The target was a DUF4268 domain-containing protein from Flavobacterium, or possibly one domain of it. Its binding site spanned a helix near the N-terminus, neighboring strands and several loops, mixing aromatic and charged side chains.

Target sequence: MYSKKEKAQLITDFWTAFAEAYPHKWLLYDTKIKDLQLKFDVQNSGVRIILEVGMRHEETRIKYFEQLQAMRVLFLEFFPEIFFERNFTLESGKIVSIVHTETLERNFFNKNYWPEIFDFMASKMLLMEQFFLEYADIIRQATAE

Starting sequence of the 85-residue, four-helix minibinder: GIEELAELAEELEELVQGDADEEEIAELLKEFVEVYVEADDDDDDDEEDEEIEDKLFFRVMEAAMAFYSNRELIKKFIKFTKALQ

Here is the predicted structure of the unmutated complex.
């Protein structure tokens, strides 16, 4: 079992190694749509890529989510598997909507898995970025009228 | 606890979406790490709570990485964790 100091070092090493292996400027929070982000969702149980719709106004959040859900056929051109959750509760209790990839079930505590985890993260996030940039104008129109 | 860590993480996420400067980001990261490490003094947290705290740490590091040169922020973060030892 790792102490919190050991975990802090390991998590920091993880992100440092990823940034060194893939020196790409990820979109993440820079989507030009406030509260809509692309995230690396790294947990003990595994890793997945998430497009998170986090507007606190429920009606606005659902409009964006429903736009994304209507684009499922387009998502499937980029991702063999893609999943839609209308209501997902974050650790803070905040309710968001998410669109996410399958989970690569590898535990980040084992450094031997890091190359496989990084490859999954980079390849899936590049696809998510390509999707978002290709369809950004349509997505931005979710709240039009 | 988890509530404090989650609040700090949300605050950091709001800052990186706005026009926050590096000093605000660095101070929030330092505060997060201090709270995270101090939770180690309560070793009786269950396994589920520890996983949530670790996920919040990943989330905070990701947000910091998105802000500016993530290498610079990560270097400061590494320095902070070593200084806490």
């Amino acid at each position: 079992m790792y102490s919190k100091k050991e975990k802090a070092q390991l998590i920091t090493d993880f992100w440092t190694a990823f940034a060194e292996a893939y020196p790409h400027k990820w979109l993440l929070y820079d989507t030009k749509i406030k509260d809509l982000q692309l995230k690396f969702d790294v947990q003990n149980s595994g890793v997945r890529i998430i497009l998170e719709v986090g507007m606190r106004h429920e009606e606005t959040r659902i409009k964006y989510f429903e736009q994304l859900q209507a684009m499922r056929v387009l998502f499937l051109e980029f991702f063999p598997e893609i999943f839609f959750e209308r209501n997902f509760t974050l650790e803070s209790g905040k309710i968001v909507s998410i669109v996410h990839t399958e989970t690569l079930e590898r535990n980040f505590f084992n450094k031997n898995y890091w190359p496989e985890i990084f490859d999954f993260m980079a390849s899936k996030m590049l696809l998510m970025e390509q999707f978002f940039l290709e369809y950004a104008d349509i997505i931005r129109q979710a709240t039009a009228e | 606890g988890i509530e404090e860590l989650a609040e700090l993480a949300e605050e950091l996420e709001e800052l990186v979406q706005g026009d926050a400067d590096e000093e605000e980001i660095a101070e929030l990261l330092k505060e997060f790490v201090e709270v995270y490490v101090e939770a180690d003094d309560d070793d009786d947290d269950d396994e589920e709570d520890e996983e949530i705290e670790d996920k919040l740490f990943f989330r905070v590091m990701e947000a910091a990485m998105a802000f500016y040169s993530n290498r610079e922020l990560i270097k400061k973060f590494i320095k902070f964790t070593k200084a806490l030892q």

All structures and mutational effects were computed rather than measured. Each candidate was made from the best design so far, called the reference, and compared with it.

Leu56→Gly, placed in the starting design, was predicted to be highly unfavorable to binding. Leu56, in binder helix 3, had rested against target Glu91. Glycine offered no side chain to replace it and may also have loosened the helix.

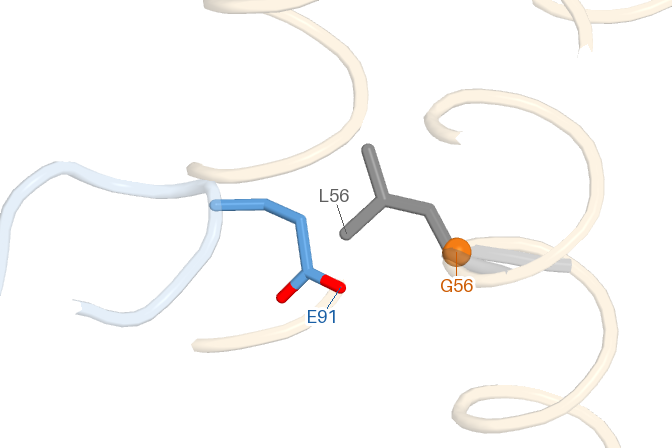
Leu56→Gly beside target Glu91, with the old side chain gray, the new one orange and target residues blue. In every panel, a dashed line is a polar contact in that particular model; the text goes by what most predictions agree on, which may be fewer bonds.

As for Ala64→Gly + Met65→Gly, predicted binding suffered. Binder Ala64 had no steady partner, but Met65 had lain against target Trp15, and that contact vanished. Either the uncovered ring or the flexibility of adjacent glycines in helix 3 could have been responsible.

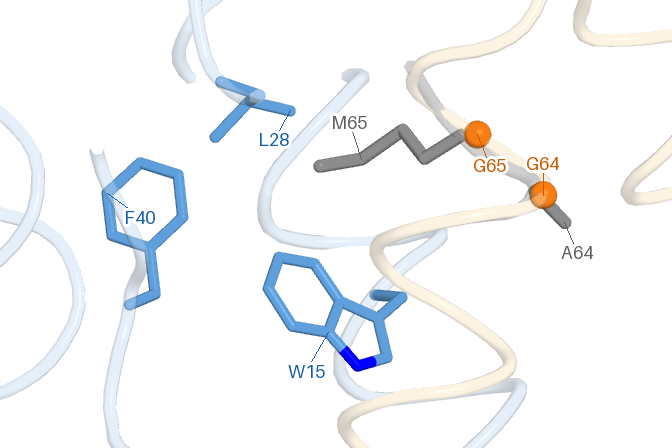
Ala64→Gly + Met65→Gly near target Trp15, Leu28 and Phe40.

When Gln17→Asp + Leu56→Ala was introduced, the computed verdict was severe impairment. In helix 1, aspartate gave up the glutamine's hydrogen bond to target Gln37 and formed a salt bridge with Lys34, but sat near the like-charged Asp35. Binder Ala56 could not reach target Glu91. Shortening Leu56 was again a plausible cause, though charge repulsion may have contributed.

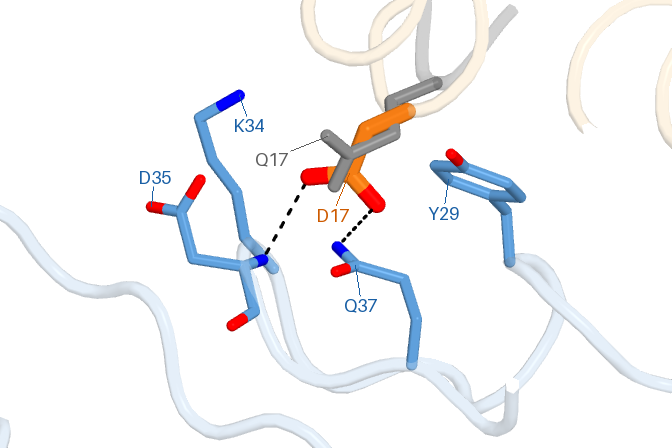
Gln17→Asp among target Tyr29, Lys34, Asp35 and Gln37.

Tyr36→Leu + Asp54→Gly left a much weaker binder in the prediction. Tyr36, in helix 2, had covered target Lys4, Lys7 and Ala8, whereas leucine only grazed that surface. Gly54 forfeited the aspartate's salt bridge to target Lys7 and put another glycine in helix 3. The two effects could not be separated.

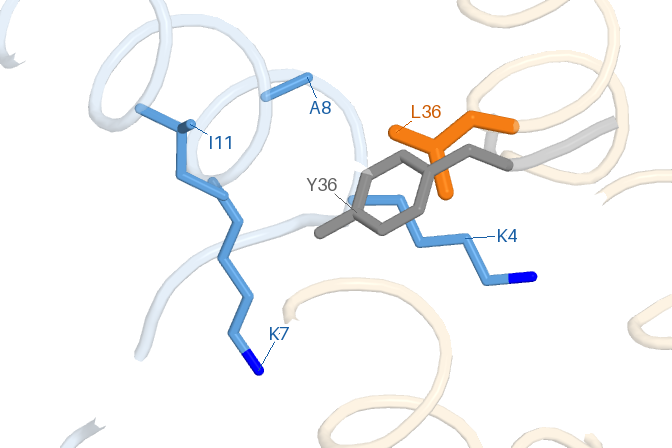
Tyr36→Leu near target Lys4, Lys7, Ala8 and Ile11.

With Tyr36→Gln + Ile74→Tyr engineered in, the target was predicted to find an essentially unchanged partner. Binder Gln36 also lost most of the tyrosine's contacts, while Tyr74, in helix 4, reached target Pro23 and His24 and hydrogen-bonded to the latter's backbone. Either the gain offset the loss, or Tyr36 mattered little.

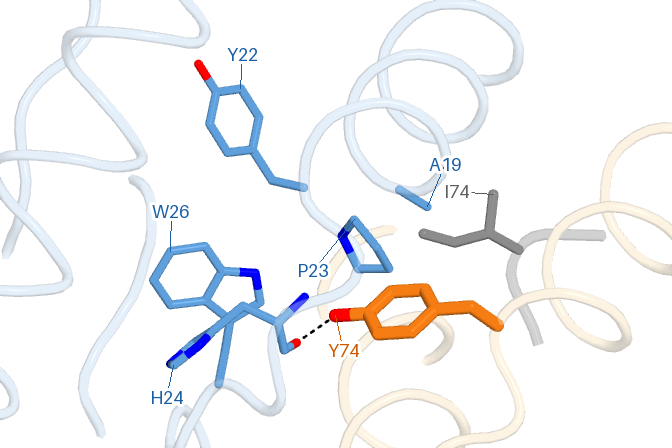
Ile74→Tyr near target Pro23, His24 and Trp26, with the old binder overlaid on the new pose.

With Leu84→Asp, the binder was expected to bind less tightly. Leu84, in helix 4, had only brushed target Lys5, and aspartate found no steady partner. The contacts did not explain the decline, although aspartate's poor fit to helices might.

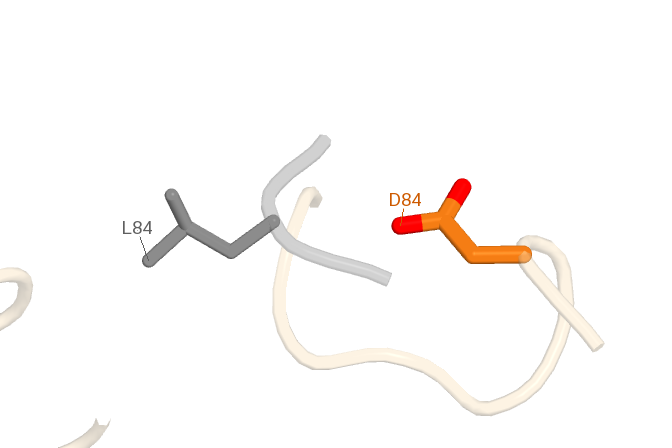
Leu84→Asp with the old binder overlaid on the new pose and no target residue close enough to draw.

Ala63→Met seemed inconsequential for predicted binding. Both side chains met target Tyr29 from helix 3. That tyrosine's hydrogen bond passed from binder Glu13 to Glu62, suggesting that the extra bulk merely rearranged the contacts.

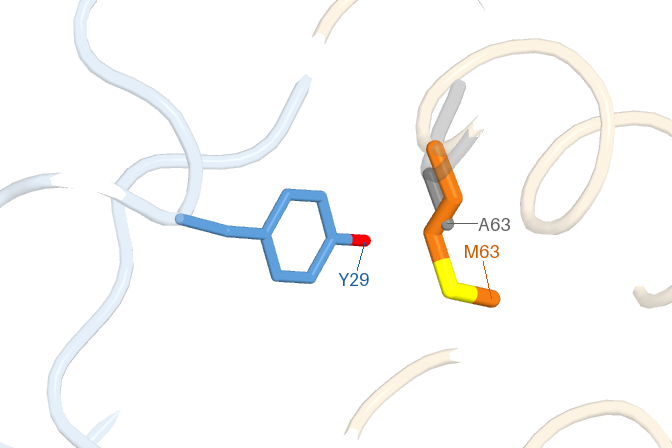
Ala63→Met beside target Tyr29.

In the case of Phe57→Leu + Met65→Ile, modelled binding was about the same. Binder Leu57 still met target Ala8 and Ile11, and Ile65 still met Trp15. These helix 3 positions apparently accepted other sizeable hydrophobic side chains.

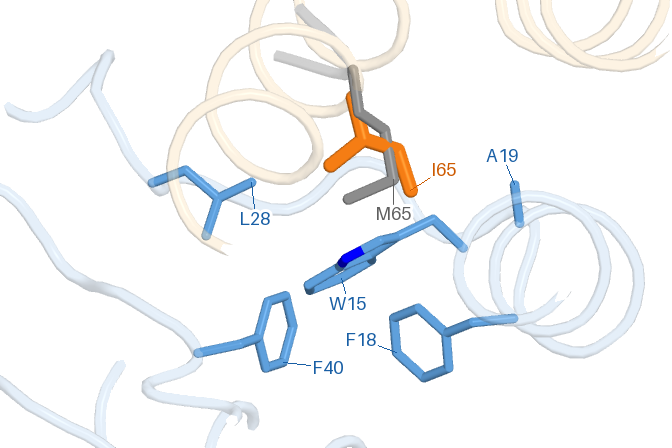
Met65→Ile near target Trp15, Phe18, Leu28 and Phe40.

For Phe58→Tyr, the computed verdict was no appreciable change. The helix 3 ring stayed among target Ile11, Phe14, Trp15, Val42 and Phe108, and now also touched Gln43. This hydrophobic pocket seemed to tolerate a hydroxyl without rewarding it.

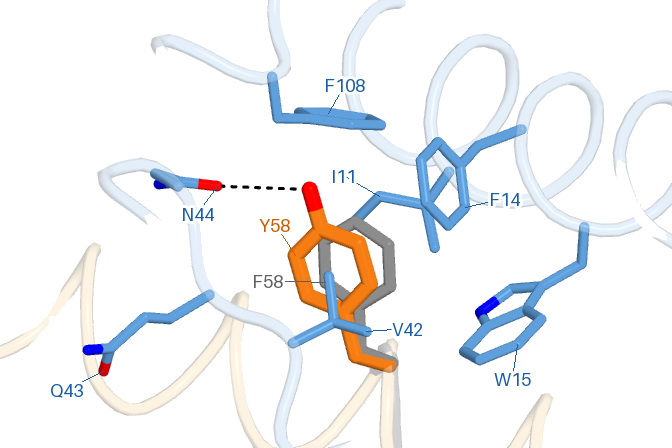
Phe58→Tyr among target Ile11, Phe14, Trp15, Val42, Gln43 and Phe108.

Glu62→Lys made the binder far weaker, by prediction. From helix 3, glutamate had touched target Trp15, Leu28, Lys39 and Phe40 and hydrogen-bonded to the Phe40 backbone. Lysine kept only Trp15, and binder Glu13 lost its hold on target Tyr29 and Lys39. A positive charge probably suited neither that backbone site nor the nearby lysine.

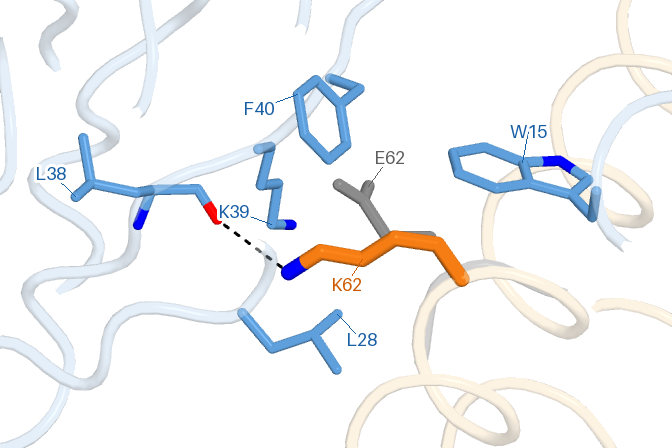
Glu62→Lys near target Trp15, Leu28, Lys39 and Phe40.

Given Phe57→Leu + Glu62→Asp, the target was expected to find a looser partner. Binder Leu57 preserved its contacts, as before, which pointed toward position 62. Aspartate retained the charge but touched only target Phe40 and lost the backbone hydrogen bond, implying that length mattered too.

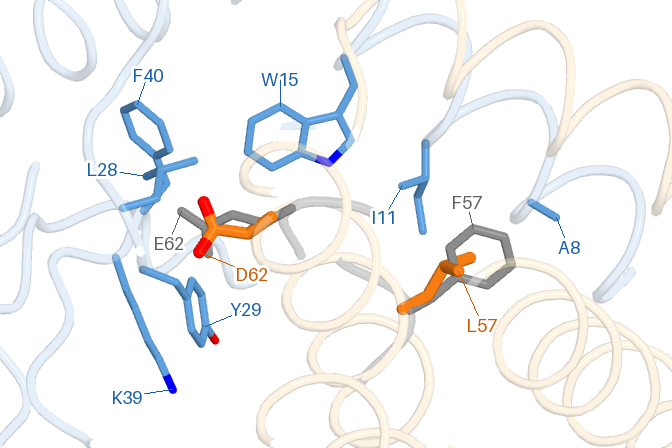
Phe57→Leu + Glu62→Asp near target Ala8, Ile11, Trp15, Lys39 and Phe40.

With Asp44→Glu + Ser69→Gln, the binder was expected to bind much more tightly. Loop position 44 had no steady target contact before or after. In helix 3, serine had also lacked one, but the longer glutamine lay against target Lys25 and Trp26 and hydrogen-bonded to the Trp26 backbone. Binder Asp54 also gained a hydrogen bond to target Asn44. Gln69 was the likelier contributor, though it was never tested alone. Both mutations entered the reference.

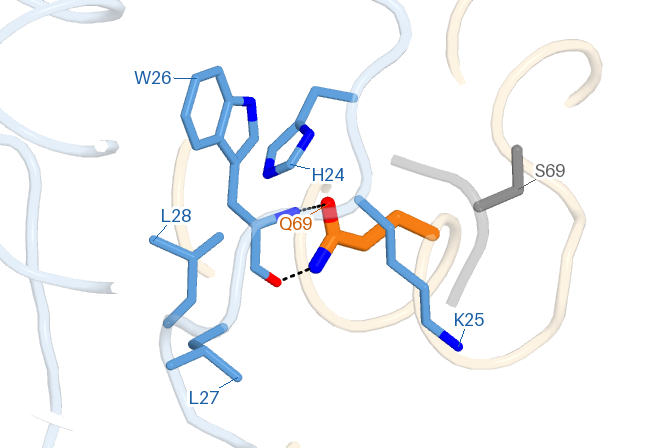
Ser69→Gln beside target Lys25 and Trp26, with the old binder overlaid on the new pose.

Gln85→Leu, placed in this new reference, appeared favorable to predicted binding. The C-terminal glutamine had touched target Gln9 and Thr12 and hydrogen-bonded to Asp13. Leucine settled against Ala8 and Gln9 instead, and binder Asp45 gained a salt bridge to target Lys4. Nonpolar contact with the target helix may have outweighed an exposed hydrogen bond. Leu85 was carried forward.

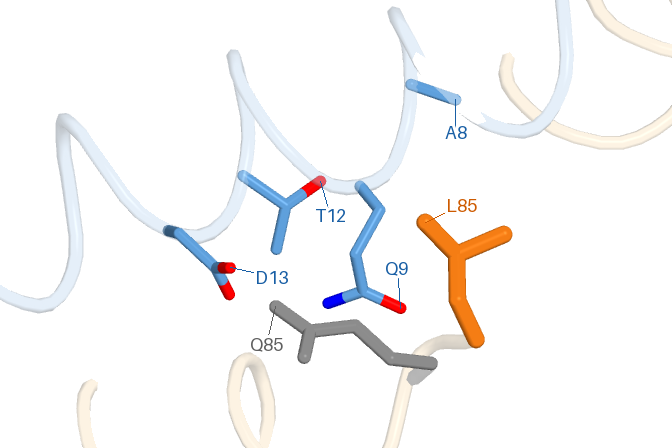
Gln85→Leu near target Ala8, Gln9, Thr12 and Asp13.

Regarding Ala6→Leu, computed binding was essentially unaffected. From helix 1, leucine kept the contact with target Ser92 and added Glu91, but binder Leu56 lost its own contact with Glu91. One leucine may simply have stood in for the other.

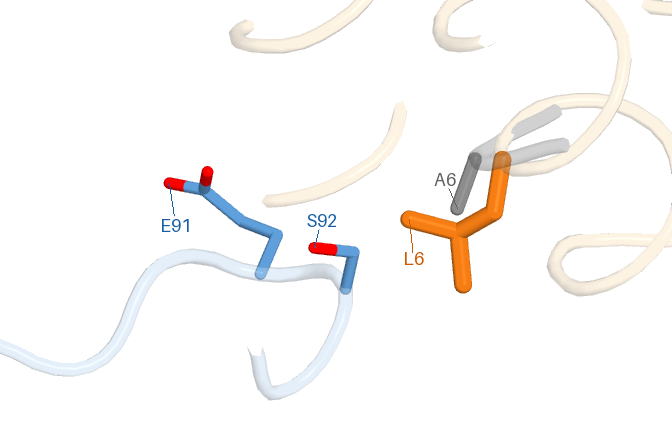
Ala6→Leu beside target Glu91 and Ser92.

When Tyr68→Phe was introduced, the prediction was little change. Neither ring engaged the target steadily from helix 3, so the hydroxyl had no evident role at the interface.

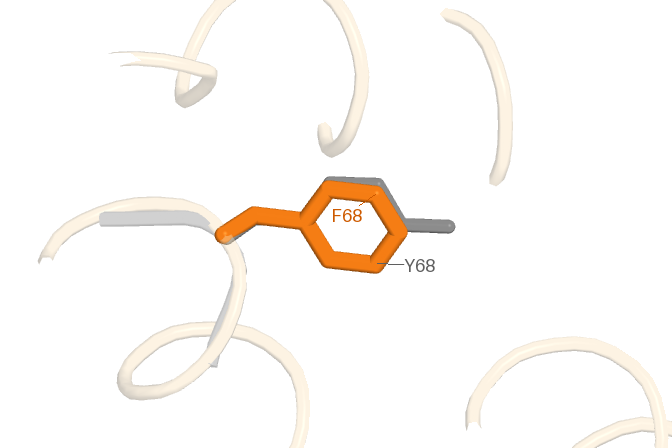
Tyr68→Phe, with no target residue close enough to draw.

Ala6→Leu + Gln17→Ala left an about equally good binder in the model. Binder Leu6 behaved as it had alone. Ala17 shed the hydrogen bonds to target Asp35 and Gln37 and only skimmed Tyr29, suggesting that the glutamine's contacts were dispensable in this background.

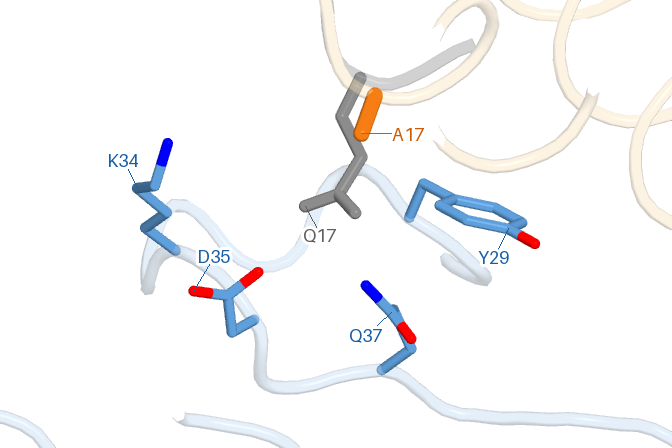
Gln17→Ala near target Tyr29, Lys34, Asp35 and Gln37.

With Glu3→Gln + Ala64→Gly built in, the target faced a looser predicted partner. Neither binder position made steady target contact, but Asp54 lost its hydrogen bond to target Asn44. Both candidates containing Gly64 declined, consistent with a destabilized helix 3, although neither isolated it.

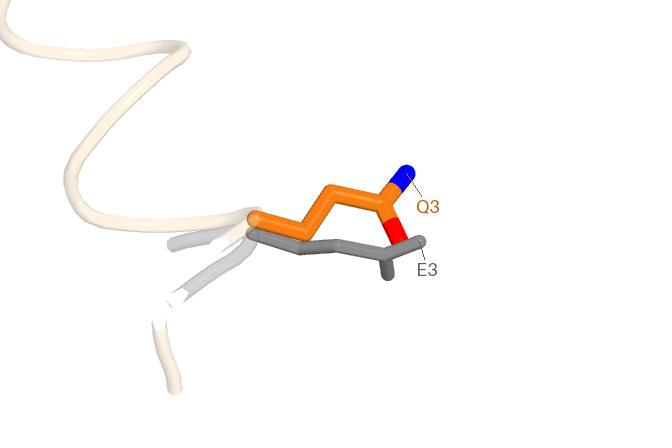
Glu3→Gln, with no target residue close enough to draw.

The best design carried Asp44→Glu + Ser69→Gln + Gln85→Leu. It was predicted to bind far better than the start, with a confidently modelled interface.

Final sequence: GIEELAELAEELEELVQGDADEEEIAELLKEFVEVYVEADDDDEDDEEDEEIEDKLFFRVMEAAMAFYQNRELIKKFIKFTKALL

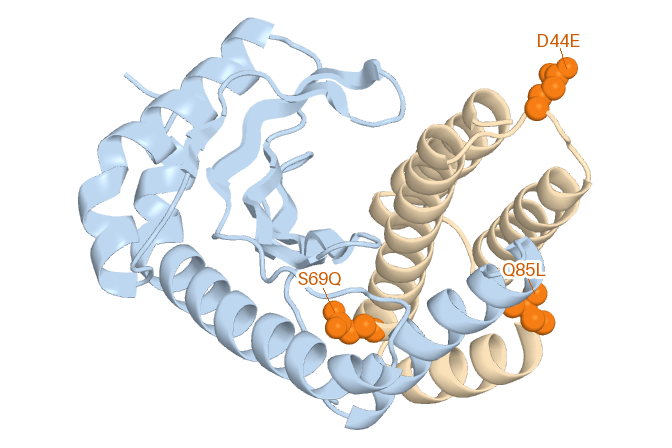
The final complex, with the target pale blue, the binder pale orange and side chains differing from the start as orange spheres.

For this target, the predictions favored an interface carried by binder helix 3. That meant leucine at 56 near target Glu91, an aromatic ring at 58 in the pocket by Ile11 and Trp15, sizeable hydrophobic residues at 57 and 65, and a full-length glutamate at 62 reaching the Phe40 backbone. Acidic binder residues, including Asp54, complemented target Lys4 and Lys7. At the edges, the favored design had glutamine at 69 reaching the target Trp26 backbone, accompanied by Glu44, and leucine at 85 against target Ala8 and Gln9. Extra bulk at binder positions 6 and 63 brought no predicted benefit. The predictions argued against glycine in helix 3, a small residue at 56, lysine or a shortened acid at 62, and aspartate at 84.